The target is molybdopterin-guanine dinucleotide biosynthesis protein B from Bacillaceae.

Target sequence: MRVMQVIGFSDSGKTTLTKSLIDYFTIKGVLTAAVKHHGTGSRLASPDSTDTGLFREAGAKADMLVSQEETTWNIRQALTIEQIVQVHKVIGTELLMIEGFKQGPYPKLVLHTNEALPQAADSVLHIGGTNGMTLTEALNDIDPIGEIVWNRSAIV

Starting minibinder sequence: MTREEFEERAEELLERLGELIKKIKDPYEKSLARAIAVIFVIQKSEAKENLDLAEKYLKELERALEALKNGDIEAMEEFIEDFMSN

Co-folded model of the target and the binder:
């Protein structure tokens, strides 16, 4: 399984780039998953159905909804980046895109704004700010970035 | 058993679980198998921190592997129900 992180200060830049990369790899037949670190607050605001809301109120530590097309699963436990990576490896993910976890040990795409991020030793590409490539340029021609992700991601 | 011995054995069994999941074609069965894999990844951290749980963890993971090999949907559902109830 390949792992690449996307880090930066802005919500709009990281998510937009991550979505473009997911589309790029999905079209190529790569089983791609995404993880987002929500670094604010102790609890996620997640949409519950009526049924999952009732299960949560009863004190269930997890719930599942299963249809013919998809499964949703809520686990009321924080996972470490190591646990998240192992889960995806075992369930058969081929590429894991991790938005955030800036202290994580994996290769990183770094999105800059007007505020510069500290350089990290595991940075493989810098986008935006005063770095040569803008986010708009990256989104207009994703293929070179997709190749960097494939060739420079960690293999776990 | 040491933490290192536990980690090596748990990783081996989880890798085998992943190989069995790849072979499952039925979407419902595959979803159950993936949920079971997530459960055992989560529980590994507890068993590593408390080696009194390590033997039980490995025994249950071997039972889960057998359930997947046999396509035993009822046993797979029981693993998930037990996790959700505790």
């Amino acid at each position: 399984m390949r792992v690449m992180q996307v880090i930066g200060f802005s919500d709009s830049g990281k998510t937009t780039l991550t979505k473009s990369l997911i589309d790029y790899f999905t079209i190529k037949g790569v089983l791609t998953a995404a993880v987002k670190h929500h670094g604010t607050g102790s609890r996620l605001a997640s949409p519950d159905s009526t049924d999952t809301g009732l299960f949560r109120e009863a004190g269930a530590k997890a719930d599942m909804l299963v249809s013919q097309e998809e499964t949703t699963w809520n686990i009321r436990q924080a996972l470490t980046i190591e646990q998240i990576v192992q889960v995806h490896k075992v369930i058969g993910t081929e590429l894991l895109m991790i938005e955030g976890f800036k202290q994580g040990p994996y290769p990183k795409l770094v999105l800059h704004t007007n505020e510069a991020l500290p350089q990290a030793a595991d940075s493989v590409l810098h986008i935006g700010g005063t770095n040569g490539m803008t986010l708009t340029e990256a989104l207009n021609d994703i293929d070179p970035i997709g190749e960097i992700v494939w060739n420079r991601s960690a293999i776990v | 058993m040491t933490r290192e011995e536990f980690e090596e054995r748990a990783e081996e069994l989880l890798e085998r679980l992943g190989e069995l999941i790849k072979k499952i074609k039925d979407p419902y069965e595959k979803s159950l198998a993936r949920a079971i894999a997530v459960i055992f990844v989560i529980q590994k951290s507890e068993a590593k921190e408390n080696l009194d749980l390590a033997e039980k963890y490995l025994k249950e993971l071997e039972r889960a592997l057998e359930a997947l090999k046999n396509g035993d949907i009822e046993a797979m559902e029981e693993f998930i129900e037990d996790f959700m109830s505790n």

All structures and effects on binding described here are computed, not measured.

## Round 1: position 21

Changing binder Ile21 to Arg leaves the design far behind in the prediction, so the starting sequence remains the template, the best design so far. Ile21, on helix 1, only grazes target Val90 and Ile91, yet with Arg no reliable complex emerges. A long, charged side chain probably fits poorly beside this hydrophobic patch.

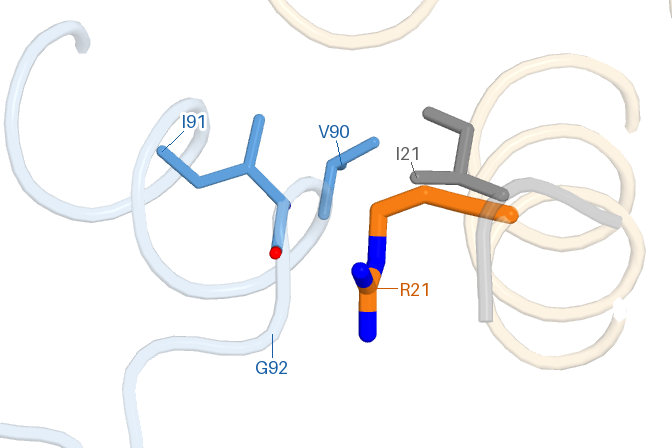
Ile21 to Arg, with the old side chain in gray, the new one in orange, and target Val90, Ile91 and Gly92 in blue. Dashes in these pictures mark polar contacts in a single prediction; the description keeps to bonds found in a majority of the models.

## Round 2: positions 35 and 42

Ala35 to Val and Ile42 to Leu, both on binder helix 2, together underperform the template in silico. Each position keeps its target partners: Met64 and Trp73 for 35, Ile75 and Leu79 for 42. However, hydrogen bonds to target Thr71 and Gln83 disappear, suggesting that the altered shapes shift how the helix sits.

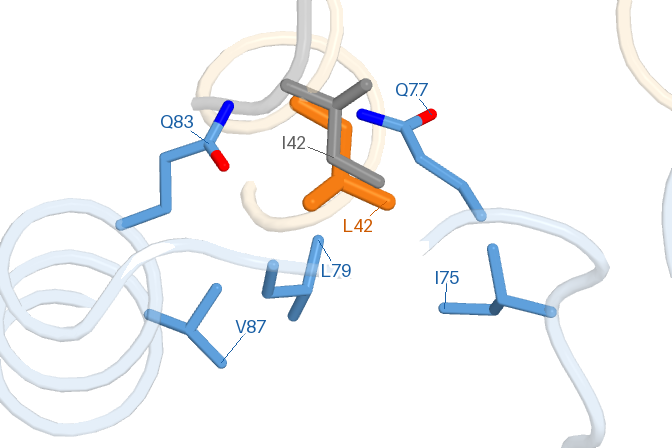
Ile42 to Leu, with target Ile75, Leu79, Gln83 and Val87.

## Round 3: positions 35 and 37

With Ala35 to Ser and Ala37 to Leu, the binder comes out far behind in the prediction. Ala35 lies against target Met64 and Trp73, and Ala37 against target Val90, whereas the variant has no dependable placement. Leucine may crowd a tight space, or serine may suit its nonpolar neighbors poorly.

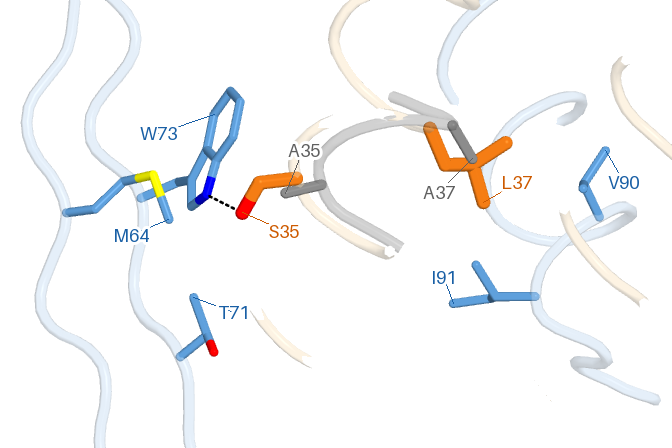
Ala35 to Ser and Ala37 to Leu, with target Met64, Trp73, Val90 and Ile91.

## Round 4: position 31

Binder Ser31 to Thr comes out about level in the prediction and is not kept. A hydrogen bond to target Thr71 gives way to nonpolar contact with the same residue. The bond may be worth little, or the added methyl group may compensate.

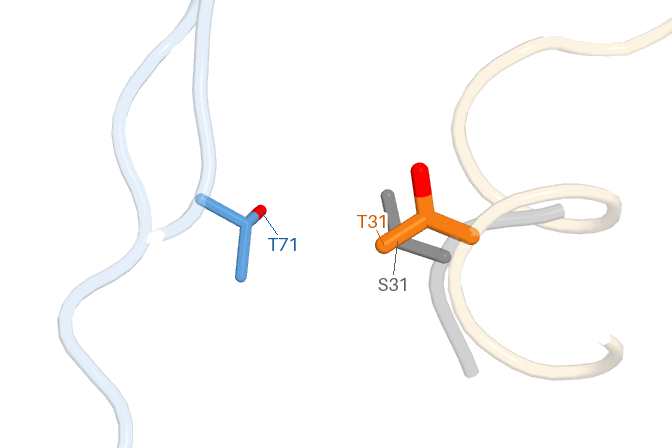
Ser31 to Thr beside target Thr71.

## Round 5: position 34

Arg34 to Asp, on binder helix 2, outperforms the template in silico and is carried forward. Arg34 rests against target Ile91 and hydrogen-bonds to its backbone. Asp34 keeps the packing, while binder Lys30 takes over the bond. Binder Leu17 also gains contact with target Val90, and binder Ser31 settles against target Thr71. The shorter side chain plausibly lets its neighbors approach the target.

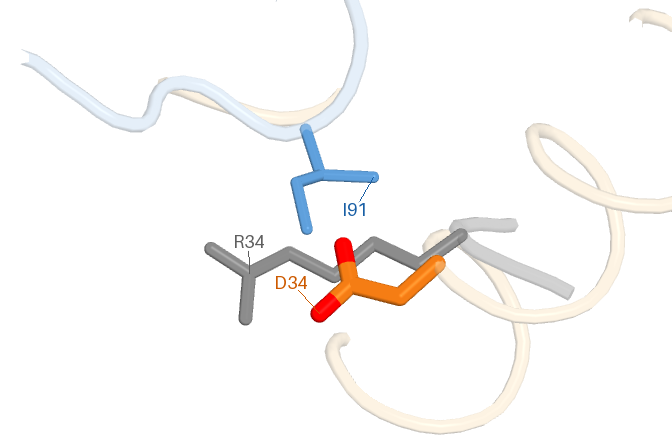
Arg34 to Asp beside target Ile91.

## Round 6: positions 37 and 41

Pairing Ala37 to Asp with Val41 to Ala makes the binder underperform by a wide margin in silico. In the template, Ala37 meets target Val90, and Val41 sits among target Gln83, Gln86 and Val87. The variant cannot be placed with confidence. Burying a charge and removing central hydrophobic bulk could each be responsible.

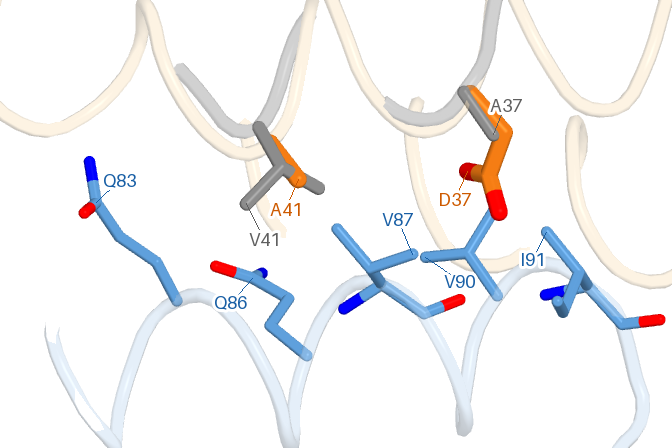
Ala37 to Asp and Val41 to Ala, laid onto the template's pose, with target Gln83, Gln86, Val87 and Val90.

## Round 7: positions 18 and 83

Binder Gly18 to Ala with Phe83 to Leu falls far behind the template in the prediction. Gly18, on helix 1, skims target Val90, while Phe83, on helix 4, leans on target Lys61 and Trp73. No convincing complex remains afterward. There may be no room for a methyl at 18, or leucine may replace the ring poorly.

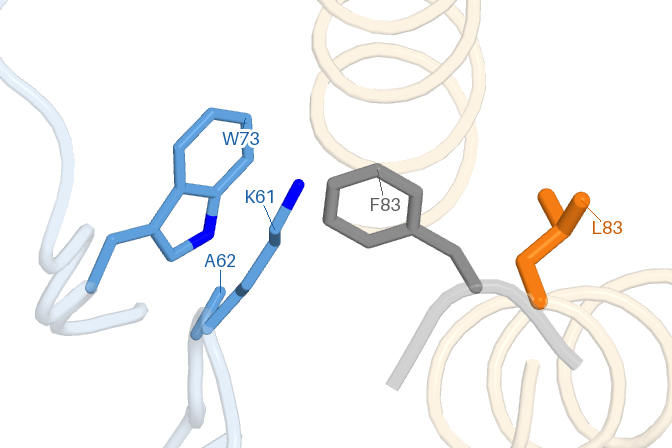
Phe83 to Leu, with target Lys61, Ala62 and Trp73.

## Round 8: position 83

On its own, binder Phe83 to Glu underperforms in silico. The ring's contacts with target Lys61 and Trp73 vanish, and glutamate finds no lasting partner despite the nearby lysine. Binder Met84 also loses target Ala62. This site appears to prefer a broad nonpolar surface to a negative charge.

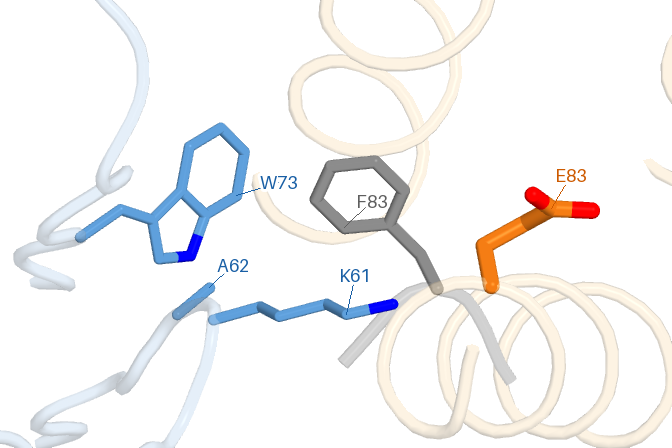
Phe83 to Glu, with target Lys61, Ala62 and Trp73.

## Round 9: positions 35 and 45

The prediction puts binder Ala35 to Ser plus Ser45 to Pro behind the template. Ser35 retains target Trp73 and adds Met64, but Pro45 only brushes target Gln83, where serine makes a hydrogen bond. Some packing against target Thr71, Val87 and Val90 is lost too. Proline lacks a backbone NH and may distort helix 2, though its effect is not isolated.

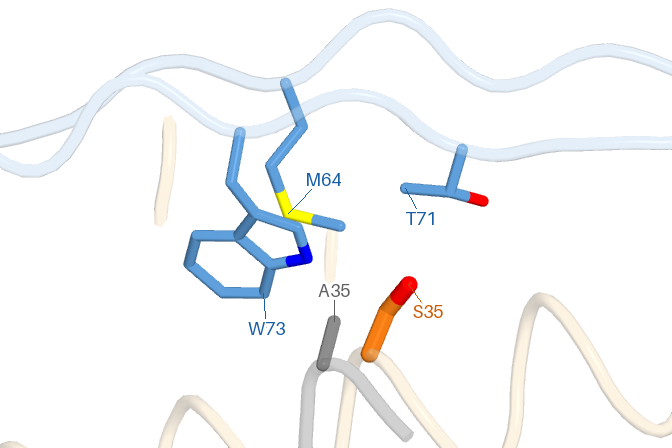
Ala35 to Ser, with target Met64, Thr71 and Trp73.

## Round 10: positions 11 and 28

Binder Glu11 to Asp and Tyr28 to Leu come out ahead in the prediction, and both enter the template. On helix 1, Asp11 hydrogen-bonds to target Gln86, which Glu11 hardly reaches in the preceding template. On helix 2, Leu28 touches target Val66 more lightly than tyrosine does. Either the shorter acid or the reduced bulk could account for the gain.

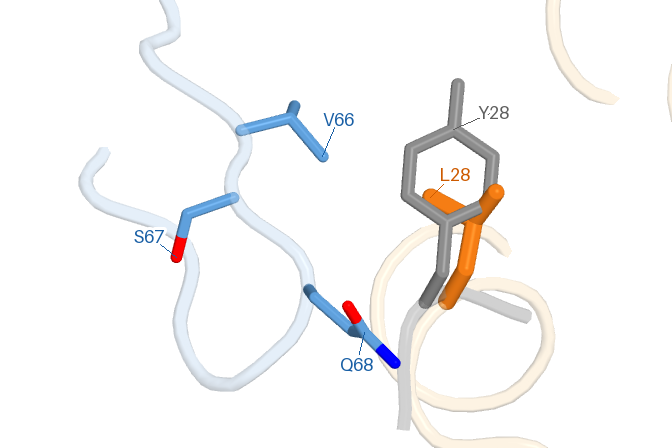
Tyr28 to Leu, with target Val66, Ser67 and Gln68.

## Round 11: position 84

With Met84 to Gln on helix 4, the binder outperforms in silico and becomes the template. Gln84 preserves methionine's contacts with target Ala62 and Asp63. It adds hydrogen bonds to target Trp73 and the Met64 backbone, plus a backbone-to-backbone bond with target Lys61. Binder Phe83 also gains packing against target Ala62 and Trp73. An amide, able to donate and accept hydrogen bonds, seems well suited to this target strand.

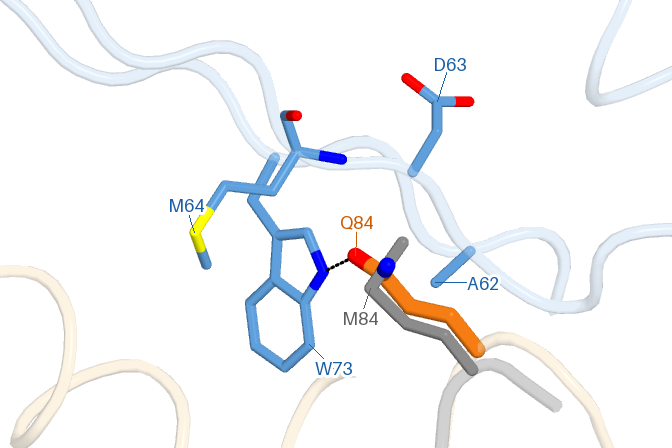
Met84 to Gln, with target Ala62, Asp63, Met64 and Trp73.

## Round 12: positions 28 and 35

Combining binder Leu28 to Tyr with Ala35 to Ser underperforms the template in silico. Tyr28 spreads across target Val66, Ser67 and Gln68, and Ser35 adds a hydrogen bond to target Trp73. Meanwhile, binder Gln84 loses its backbone bond to target Lys61 and its contact with Ala62, which may outweigh the local gains.

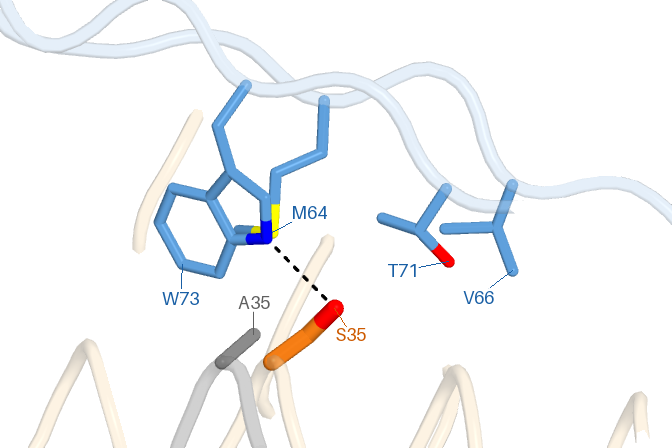
Ala35 to Ser, with target Met64, Val66, Thr71 and Trp73.

## Round 13: position 28

Binder Leu28 to Tyr alone also comes out behind in the prediction, so Ser35 is not needed to explain the previous result. Tyrosine engages target Val66 more fully than leucine, but binder Gln84 loses its bonds to the backbone of target Lys61 and Met64. The larger ring may tilt the binder at helix 4's expense.

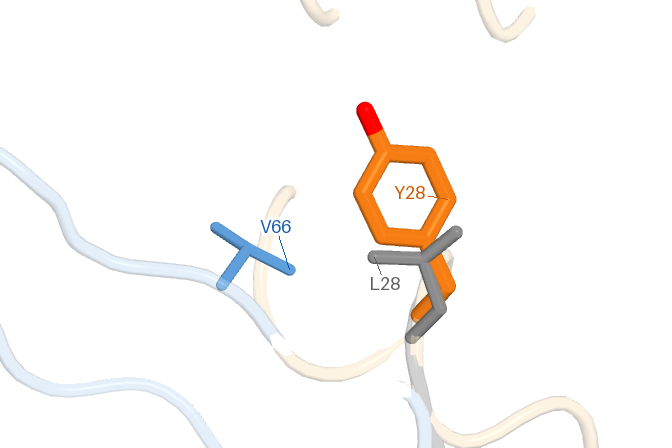
Leu28 to Tyr beside target Val66.

## Round 14: position 31

Changing binder Ser31 to Asn underperforms in silico. Asn31 still lies against target Thr71 but drops the hydrogen bond. Threonine drops it without penalty in round 4, so a likelier cause is the accompanying loss of the backbone bond between binder Gln84 and target Lys61.

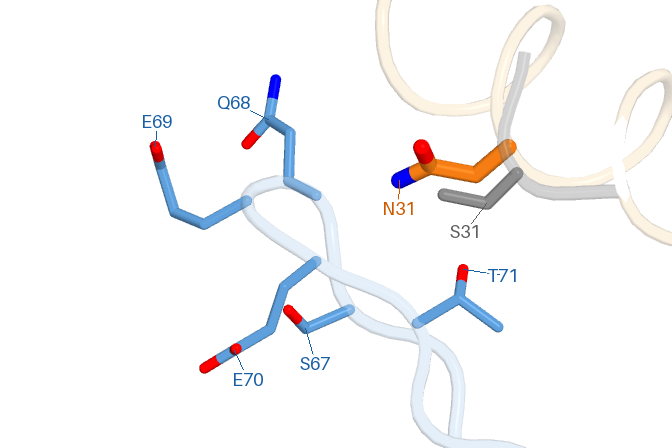
Ser31 to Asn, with target Ser67 through Thr71.

## Round 15: position 31

Binder Ser31 to Gly roughly ties in silico, and the template stays. Gly31 scarcely meets target Thr71, while binder Pro27 and Leu28 gain contact with target Glu69 and Val66, respectively. Binder Gln84 loses target Asp63 and Met64 but keeps its bond to Lys61. The gains may offset the losses.

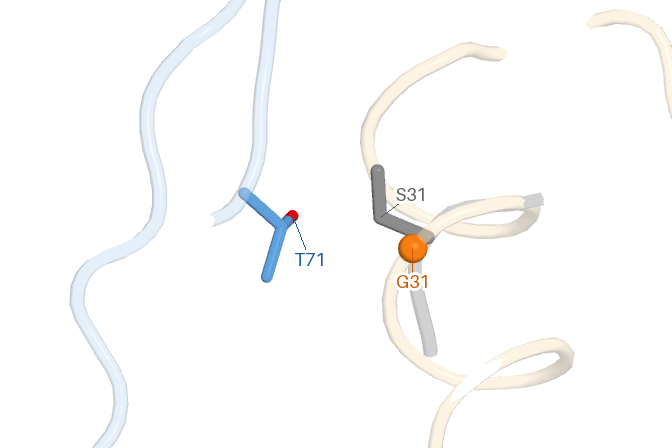
Ser31 to Gly beside target Thr71.

## The resulting design and the target's preferences

The best design is the template from round 11, which comes out far ahead of the start in the prediction and has a confidently modelled interface. It carries Glu11 to Asp, Tyr28 to Leu, Arg34 to Asp and Met84 to Gln.

Final sequence: MTREEFEERADELLERLGELIKKIKDPLEKSLADAIAVIFVIQKSEAKENLDLAEKYLKELERALEALKNGDIEAMEEFIEDFQSN

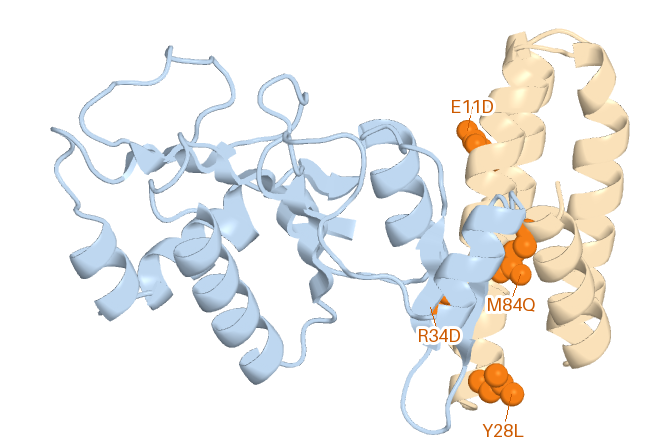
The final complex, with the target in pale blue, the binder in pale orange and side chains that differ from the start as orange spheres.

The predictions favor a closely fitted hydrophobic face on binder helix 2. Ala35, Val38 and Ile39 cover target Trp73, and Ile42 meets target Ile75 and Leu79. Binder Ala37 and Val41 lie along the target helix bearing Val87 and Val90, supported by nonpolar Leu17 and Ile21 from helix 1. Around this core, binder Asp11 and Lys44 hydrogen-bond to target Gln86, Ser45 to target Gln83, and Lys30 to the target Ile91 backbone. Many of these roles rest on modelled contacts or paired changes alone.

Single changes give clearer guidance for the binder: the predictions favor aromatic Phe83 and the amide of Gln84 beside target Lys61 and Trp73, Asp over Arg at 34, and Leu over Tyr at 28. Position 31 accepts Ser, Thr or Gly more readily than Asn.

They disfavor Arg at binder position 21 and Glu at 83. Paired changes also argue, less directly, against enlarging Gly18, Ala35 or Ala37, shrinking Val41, or placing proline at 45. Extra local contact is not predicted to pay when it comes with the loss of the backbone bond between binder Gln84 and target Lys61.